Substitutions in an antibody Fv directed at a CoA-binding domain-containing protein

The target, a CoA-binding domain-containing protein or possibly one domain of it: MSILVNKFSKIIVQGFTGKEGSFHSKKMISYGTPIIGGVTPGKGGKTHLGKPVFNTVEEAVKKLNANVSIIFVPPMFAYDAIIESIDSGIKIIVCITEGIPISDMLKIKNYINFKKK

The starting antibody Fv: VH: DVQLQESGPSLVKPSQTLSLTCSVTGDVDKIHSVSWIRKFPGNRLEYMGYVNYKGHTRYNPSLKSRISITRDTSKNQYYLDLNSVTTEDTATYYCANLELEYWGQGTLVTVSA VL: DIVLTQSPATLSVTPGNSVSLSCRASQSLSYYLHWYQQKSHESPRLLIKYADERESGIPSRFRGRGRGTRFRLSINSVETEDFGMYFCQQLQQFPATFGGGTKLEIK

Numbering runs sequentially along each chain and follows no antibody convention. Binder residues are marked VH or VL, and residues without a chain label belong to the target. All the structures and outcomes here are computed predictions, and none has been tested by experiment.

The site centres on a nonpolar stretch, P74, P75, M76 and F77, which leads into a helix presenting Y79, D80, I83, E84 and D87. Nearby are the loop residues P41, G42, N55 and T56 and the helical E58. K19 and E20 form a charged patch at one margin, D104 and K107 another. In the starting model, VL and CDR-H3 cover the nonpolar stretch, CDR-H2 lies along the helix, and CDR-H1 reaches the loops.

The first variant is VL Y32L, in CDR-L1, where the tyrosine rests against P74 and P75. Predicted affinity is essentially unchanged, and the starting design stays in place. The leucine contacts the same prolines. Aromatic rings often stack well on proline, but here an aliphatic side chain seems to provide equally useful nonpolar cover.

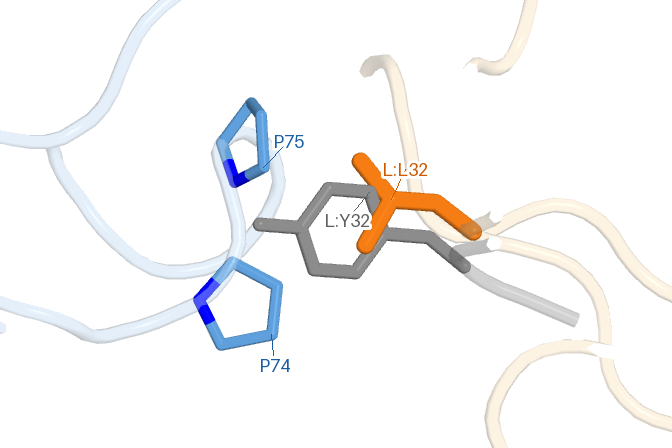
VL Y32L beside P74 and P75, with the old side chain in gray, the new one in orange and target residues in blue. Here and below, any dashes link polar atoms that lie close in one sampled model; the text counts only contacts that most of the models share.

VL Q93M changes a CDR-L3 glutamine that only grazes M76 and P101. There is no appreciable predicted gain or loss. The methionine just brushes M76, although elsewhere VL F94 comes into contact with M76 and VH N52 settles against D80. A more hydrophobic side chain probably has little to offer at a position so lightly engaged.

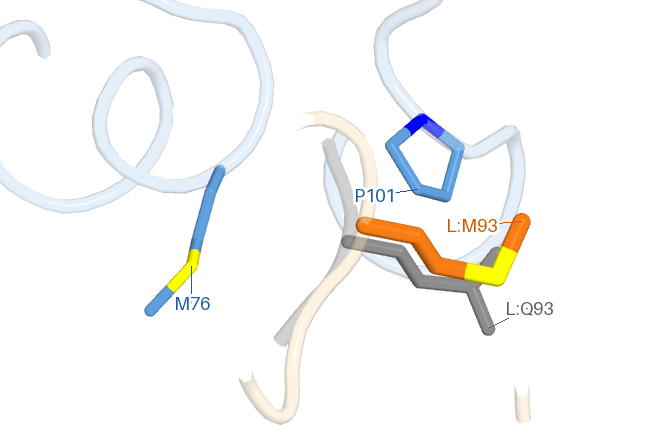
VL Q93M with target residues M76 and P101.

In CDR-H2, VH Y53F removes the hydroxyl from a tyrosine that lies against T56 and E84 and hydrogen bonds to E84. The variant is predicted to bind about as well as the starting design. The phenylalanine stays against E84, without the hydrogen bond or the T56 contact. That bond may be worth little on balance, since both partners can also be satisfied by water.

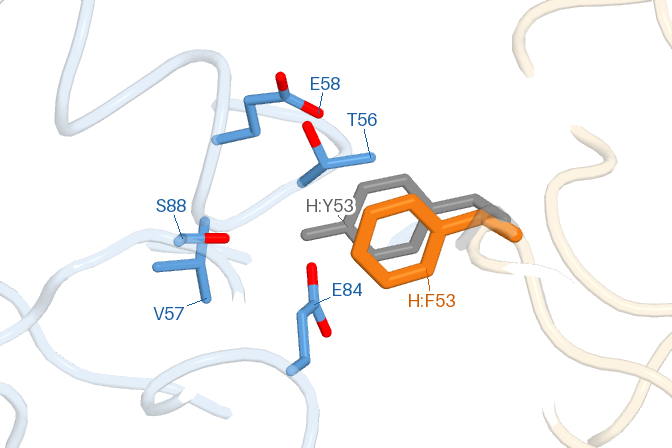
VH Y53F among T56, V57, E58, E84 and S88.

VH L98K puts a lysine into CDR-H3 in place of a leucine that leans on F77. Predicted affinity increases, and this becomes the best design so far. The lysine keeps the F77 contact and adds a salt bridge to D80. Around it, VL Y31 gains contact with K19, VH E99 leaves F77, and VL Q92 loses its hydrogen bond to the G99 backbone. The likely explanation is that lysine suits a boundary between nonpolar and acidic surface: its methylenes can lie on the aromatic ring while its amine reaches the carboxylate.

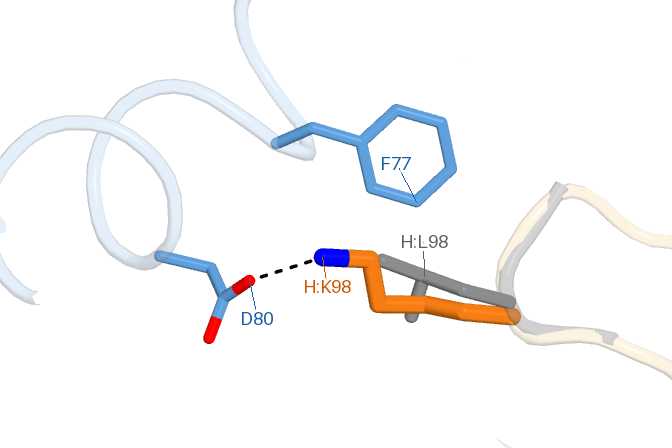
VH L98K with F77 and D80.

With the lysine carried forward, VH D29S alters a CDR-H1 aspartate that makes a backbone hydrogen bond to N55. Predicted affinity holds level. The serine loses that bond and sits at the fringe of G42 and N55, while VL Q92 regains its bond to G99 and VL Q93 meets P101. Either the N55 bond contributes little or the small adjustments elsewhere make up for it.

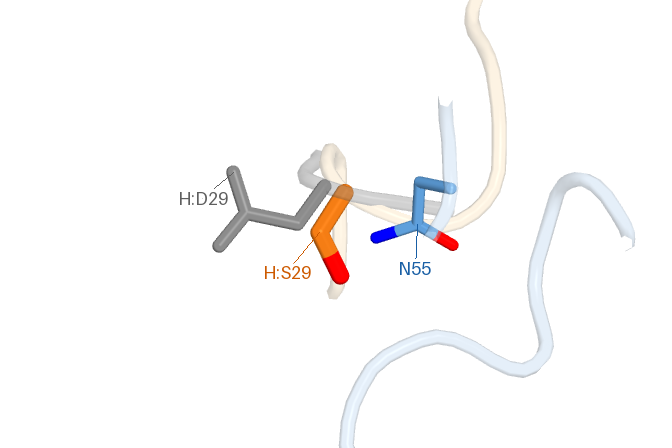
VH D29S near N55.

VL F94W enlarges a CDR-L3 aromatic residue that now rests on M76. The predicted result is a tie with the best design so far. Tryptophan also rests on M76, and VL L91 adds contact there, but VH H32 loses T56 and VH H56 loses a hydrogen bond to Y111. Methionine pairs well with aromatic rings, and phenylalanine apparently supplies as much ring as is useful.

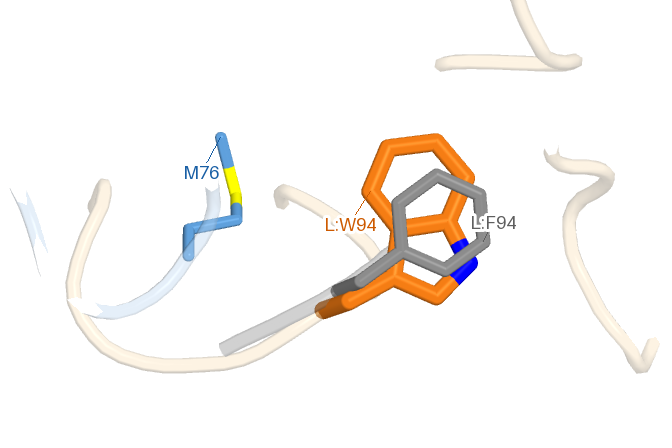
VL F94W with M76.

VL Y31D replaces a CDR-L1 tyrosine that lies across K19 and E20 and hydrogen bonds to E20. Predicted affinity neither rises nor falls to any real extent. The aspartate trades those contacts for a salt bridge to K19. An ion pair at the margin of a site has to compete with water, and this one may do no more than replace what the tyrosine provided.

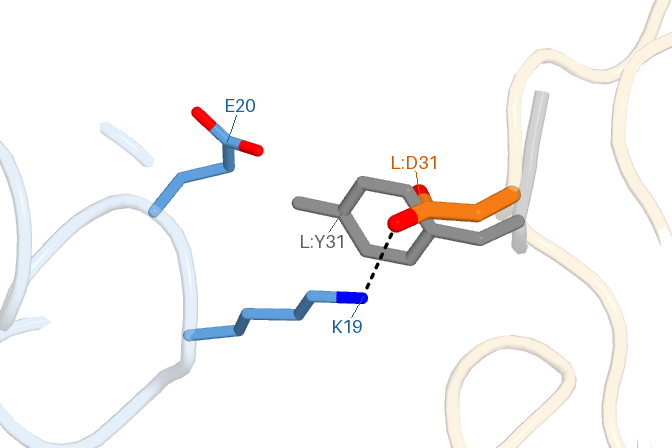
VL Y31D beside K19 and E20.

VL Y31R tries the opposite charge in place of the same tyrosine, with its contacts to K19 and E20. Again the prediction matches the best design so far. The arginine ends up near the like-charged K19 and forms no salt bridge with E20, while VL Q92 recovers its bond to G99. As neither attraction nor apparent repulsion makes a difference, charge here is probably well screened by solvent.

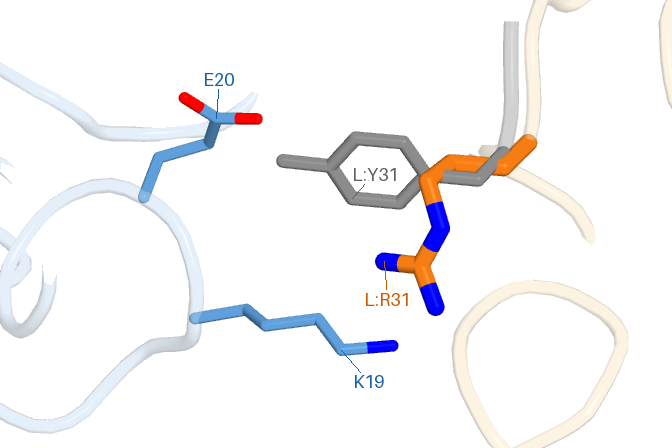
VL Y31R beside K19 and E20.

Back in CDR-H2, VH Y50F takes the hydroxyl off a tyrosine that, in the best design so far, both lies against D80 and hydrogen bonds to it. The result is a predicted gain, and the phenylalanine is kept along with VH K98. The ring stays against D80, and VH Y47 comes into contact with M76. The contacts do not readily explain why giving up a hydrogen bond should help. One possibility is that the hydroxyl costs more to remove from water than it returns, particularly with VH K98 available as another partner for D80.

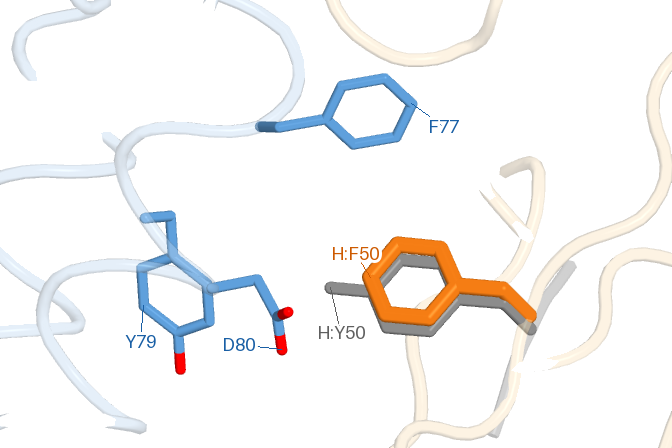
VH Y50F with F77, Y79 and D80.

VL Y32L is now tried on the design carrying VH L98K+Y50F, where the tyrosine still covers P74 and P75. As before, predicted affinity stays about the same. This time the leucine reaches only P75, and the contacts of VH Y47 with M76 and of VL Q92 with P75 drop away. The position seems to accept either nonpolar shape, even with somewhat less coverage.

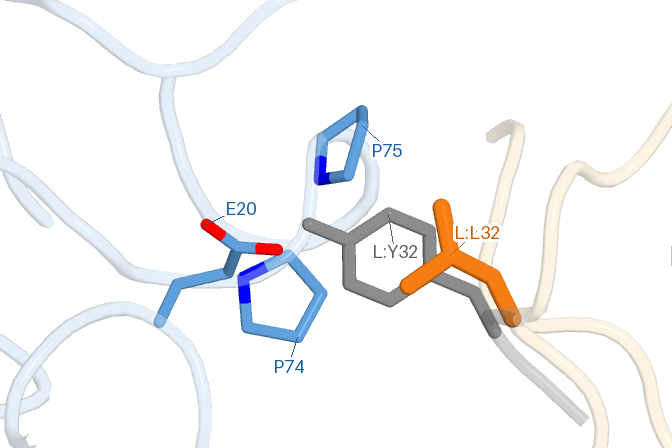
VL Y32L with E20, P74 and P75.

VH D29S also returns in this background, where the aspartate retains its backbone hydrogen bond to N55. No meaningful change in affinity is predicted. The serine is left at the edge of contact with N55, and VL L91 comes off P74. With the bond lost in both backgrounds at no evident cost, it looks dispensable.

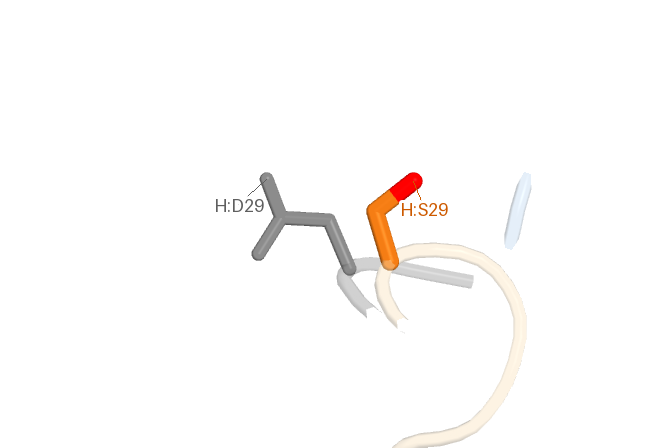
VH D29S, with no target residue close enough to be drawn.

VL Y31E introduces a glutamate where the tyrosine lies against E20 and hydrogen bonds to it. Predicted affinity remains on a par with the best design so far. The glutamate sits near the like-charged E20, with no bridge to K19, and VL L91 again loses P74. Together with the aspartate and arginine, this suggests an exposed position where charge of either sign has little net effect.

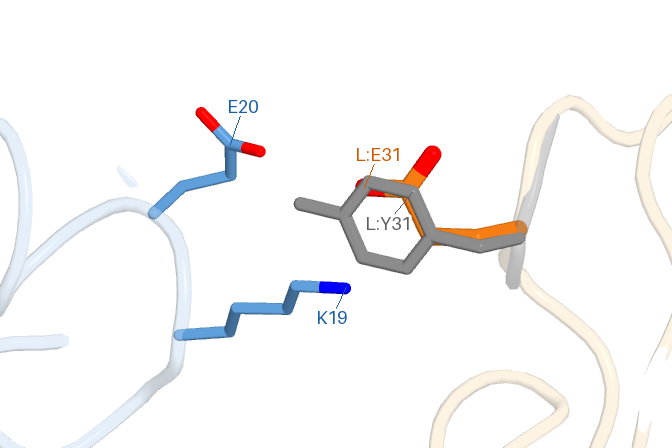
VL Y31E beside K19 and E20.

In CDR-L3, VL Q92L exchanges a glutamine lying against P75 for a nonpolar residue of similar size. This brings neither a predicted gain nor a predicted loss. The leucine keeps the P75 contact and its backbone hydrogen bonds to the backbone of M76, while VH Y47 moves off M76. A bond between main chains needs no particular side chain, and the glutamine's methylenes may already cover the proline adequately.

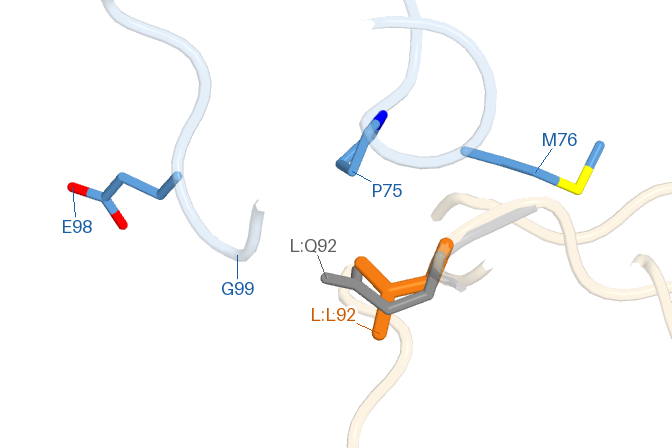
VL Q92L among P75, M76, E98 and G99.

VH H32N changes the CDR-H1 histidine that sits against N55 and T56. Predicted affinity is much as it was. The smaller, polar asparagine only skims P41, N55 and T56, and elsewhere VH Y53 loses contact with E58 and VL L91 with P74. The histidine's contacts therefore appear to contribute little, and the asparagine supplies nothing better.

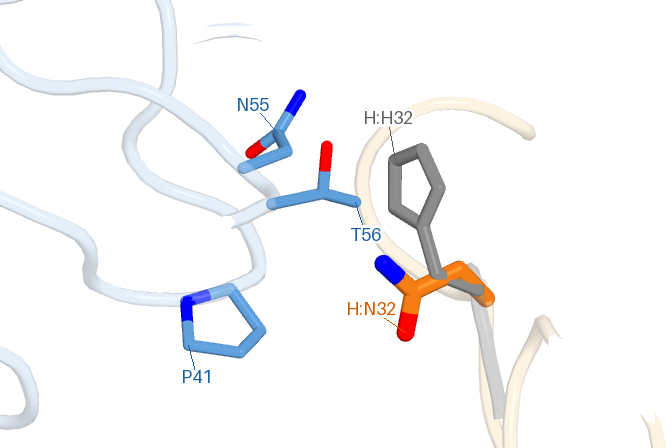
VH H32N with P41, N55 and T56.

VH H32P puts a proline in place of that same histidine against N55 and T56. Here predicted affinity increases, and the substitution is kept. The proline nestles against P41 and T56, and VL L91 gains contact with F77. The gain comes even though VH Y47 leaves M76, VH N52 loses its hydrogen bond to D80, and VH H56 loses its bond to D87. Since asparagine made no difference, simply removing the histidine is unlikely to be the reason. More plausibly, the compact nonpolar ring fits P41 and the methyl group of T56, and it may also stiffen CDR-H1 in a suitable conformation.

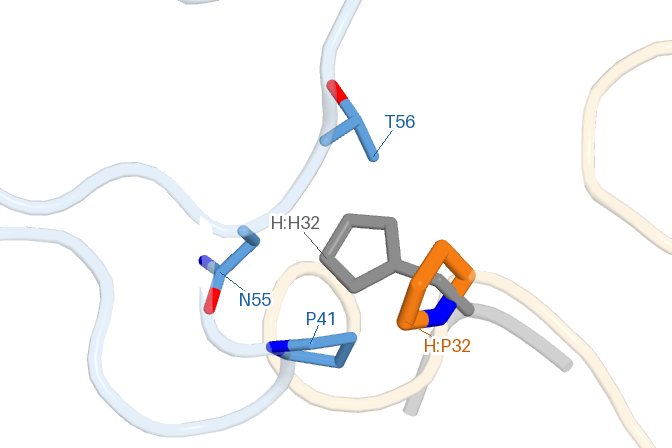
VH H32P with P41, N55 and T56.

The best design overall carries VH H32P+Y50F+L98K, with VL unchanged. Its predicted affinity is far higher than that of the starting design, and its interface is modelled with confidence.

Its sequence: VH: DVQLQESGPSLVKPSQTLSLTCSVTGDVDKIPSVSWIRKFPGNRLEYMGFVNYKGHTRYNPSLKSRISITRDTSKNQYYLDLNSVTTEDTATYYCANKELEYWGQGTLVTVSA VL: DIVLTQSPATLSVTPGNSVSLSCRASQSLSYYLHWYQQKSHESPRLLIKYADERESGIPSRFRGRGRGTRFRLSINSVETEDFGMYFCQQLQQFPATFGGGTKLEIK

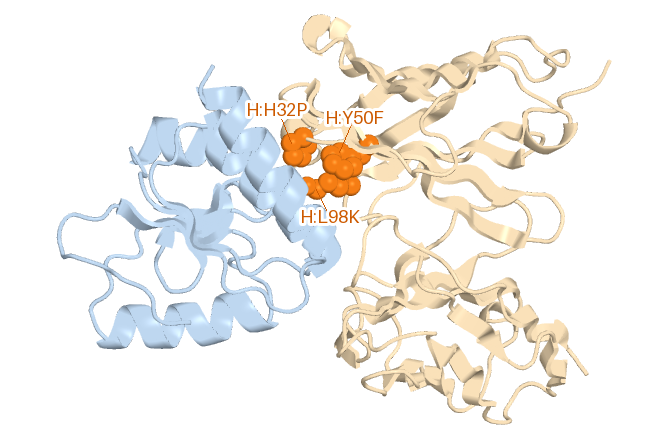
The final complex, with the target in pale blue, the binder in pale orange and the side chains that differ from the start as orange spheres.

For this target, the predictions favor nonpolar cover over the stretch from P74 to F77. VL Y32 and VL Y50 meet P74, VL Y32 and VL Q92 meet P75, and VL L91, F94 and A96 surround M76, whose backbone hydrogen bonds to those of VL L91 and Q92. F77 is held by VL L91 and VH K98. Adding bulk or hydrophobicity at VL 92, 93 or 94 brings no predicted benefit.

The predicted gains all come from VH. They favor proline at VH 32 against P41 and T56, phenylalanine over tyrosine at VH 50 against D80, and lysine over leucine at VH 98 beside F77. The lysine's salt bridge to D80 appears when it is introduced but is absent from the final model, so that explanation remains tentative. Along the helices, VH Y53 meets E58 and E84, VH H56 covers Y79 and I83, and VH K54 and R58 pair with E58 and D104. These last three binder residues were never varied, so their importance rests on the modelled contacts alone.

The thing to avoid is judging a design by its polar contacts alone. Charges at VL 31, the hydroxyl of VH Y53 and the N55 bond at VH 29 make little difference to predicted affinity, and the substitutions at VH 50 and VH 32 yield predicted gains while hydrogen bonds are lost. On the whole, the predictions favor close nonpolar fit, with a long, positively charged side chain where the nonpolar surface meets D80.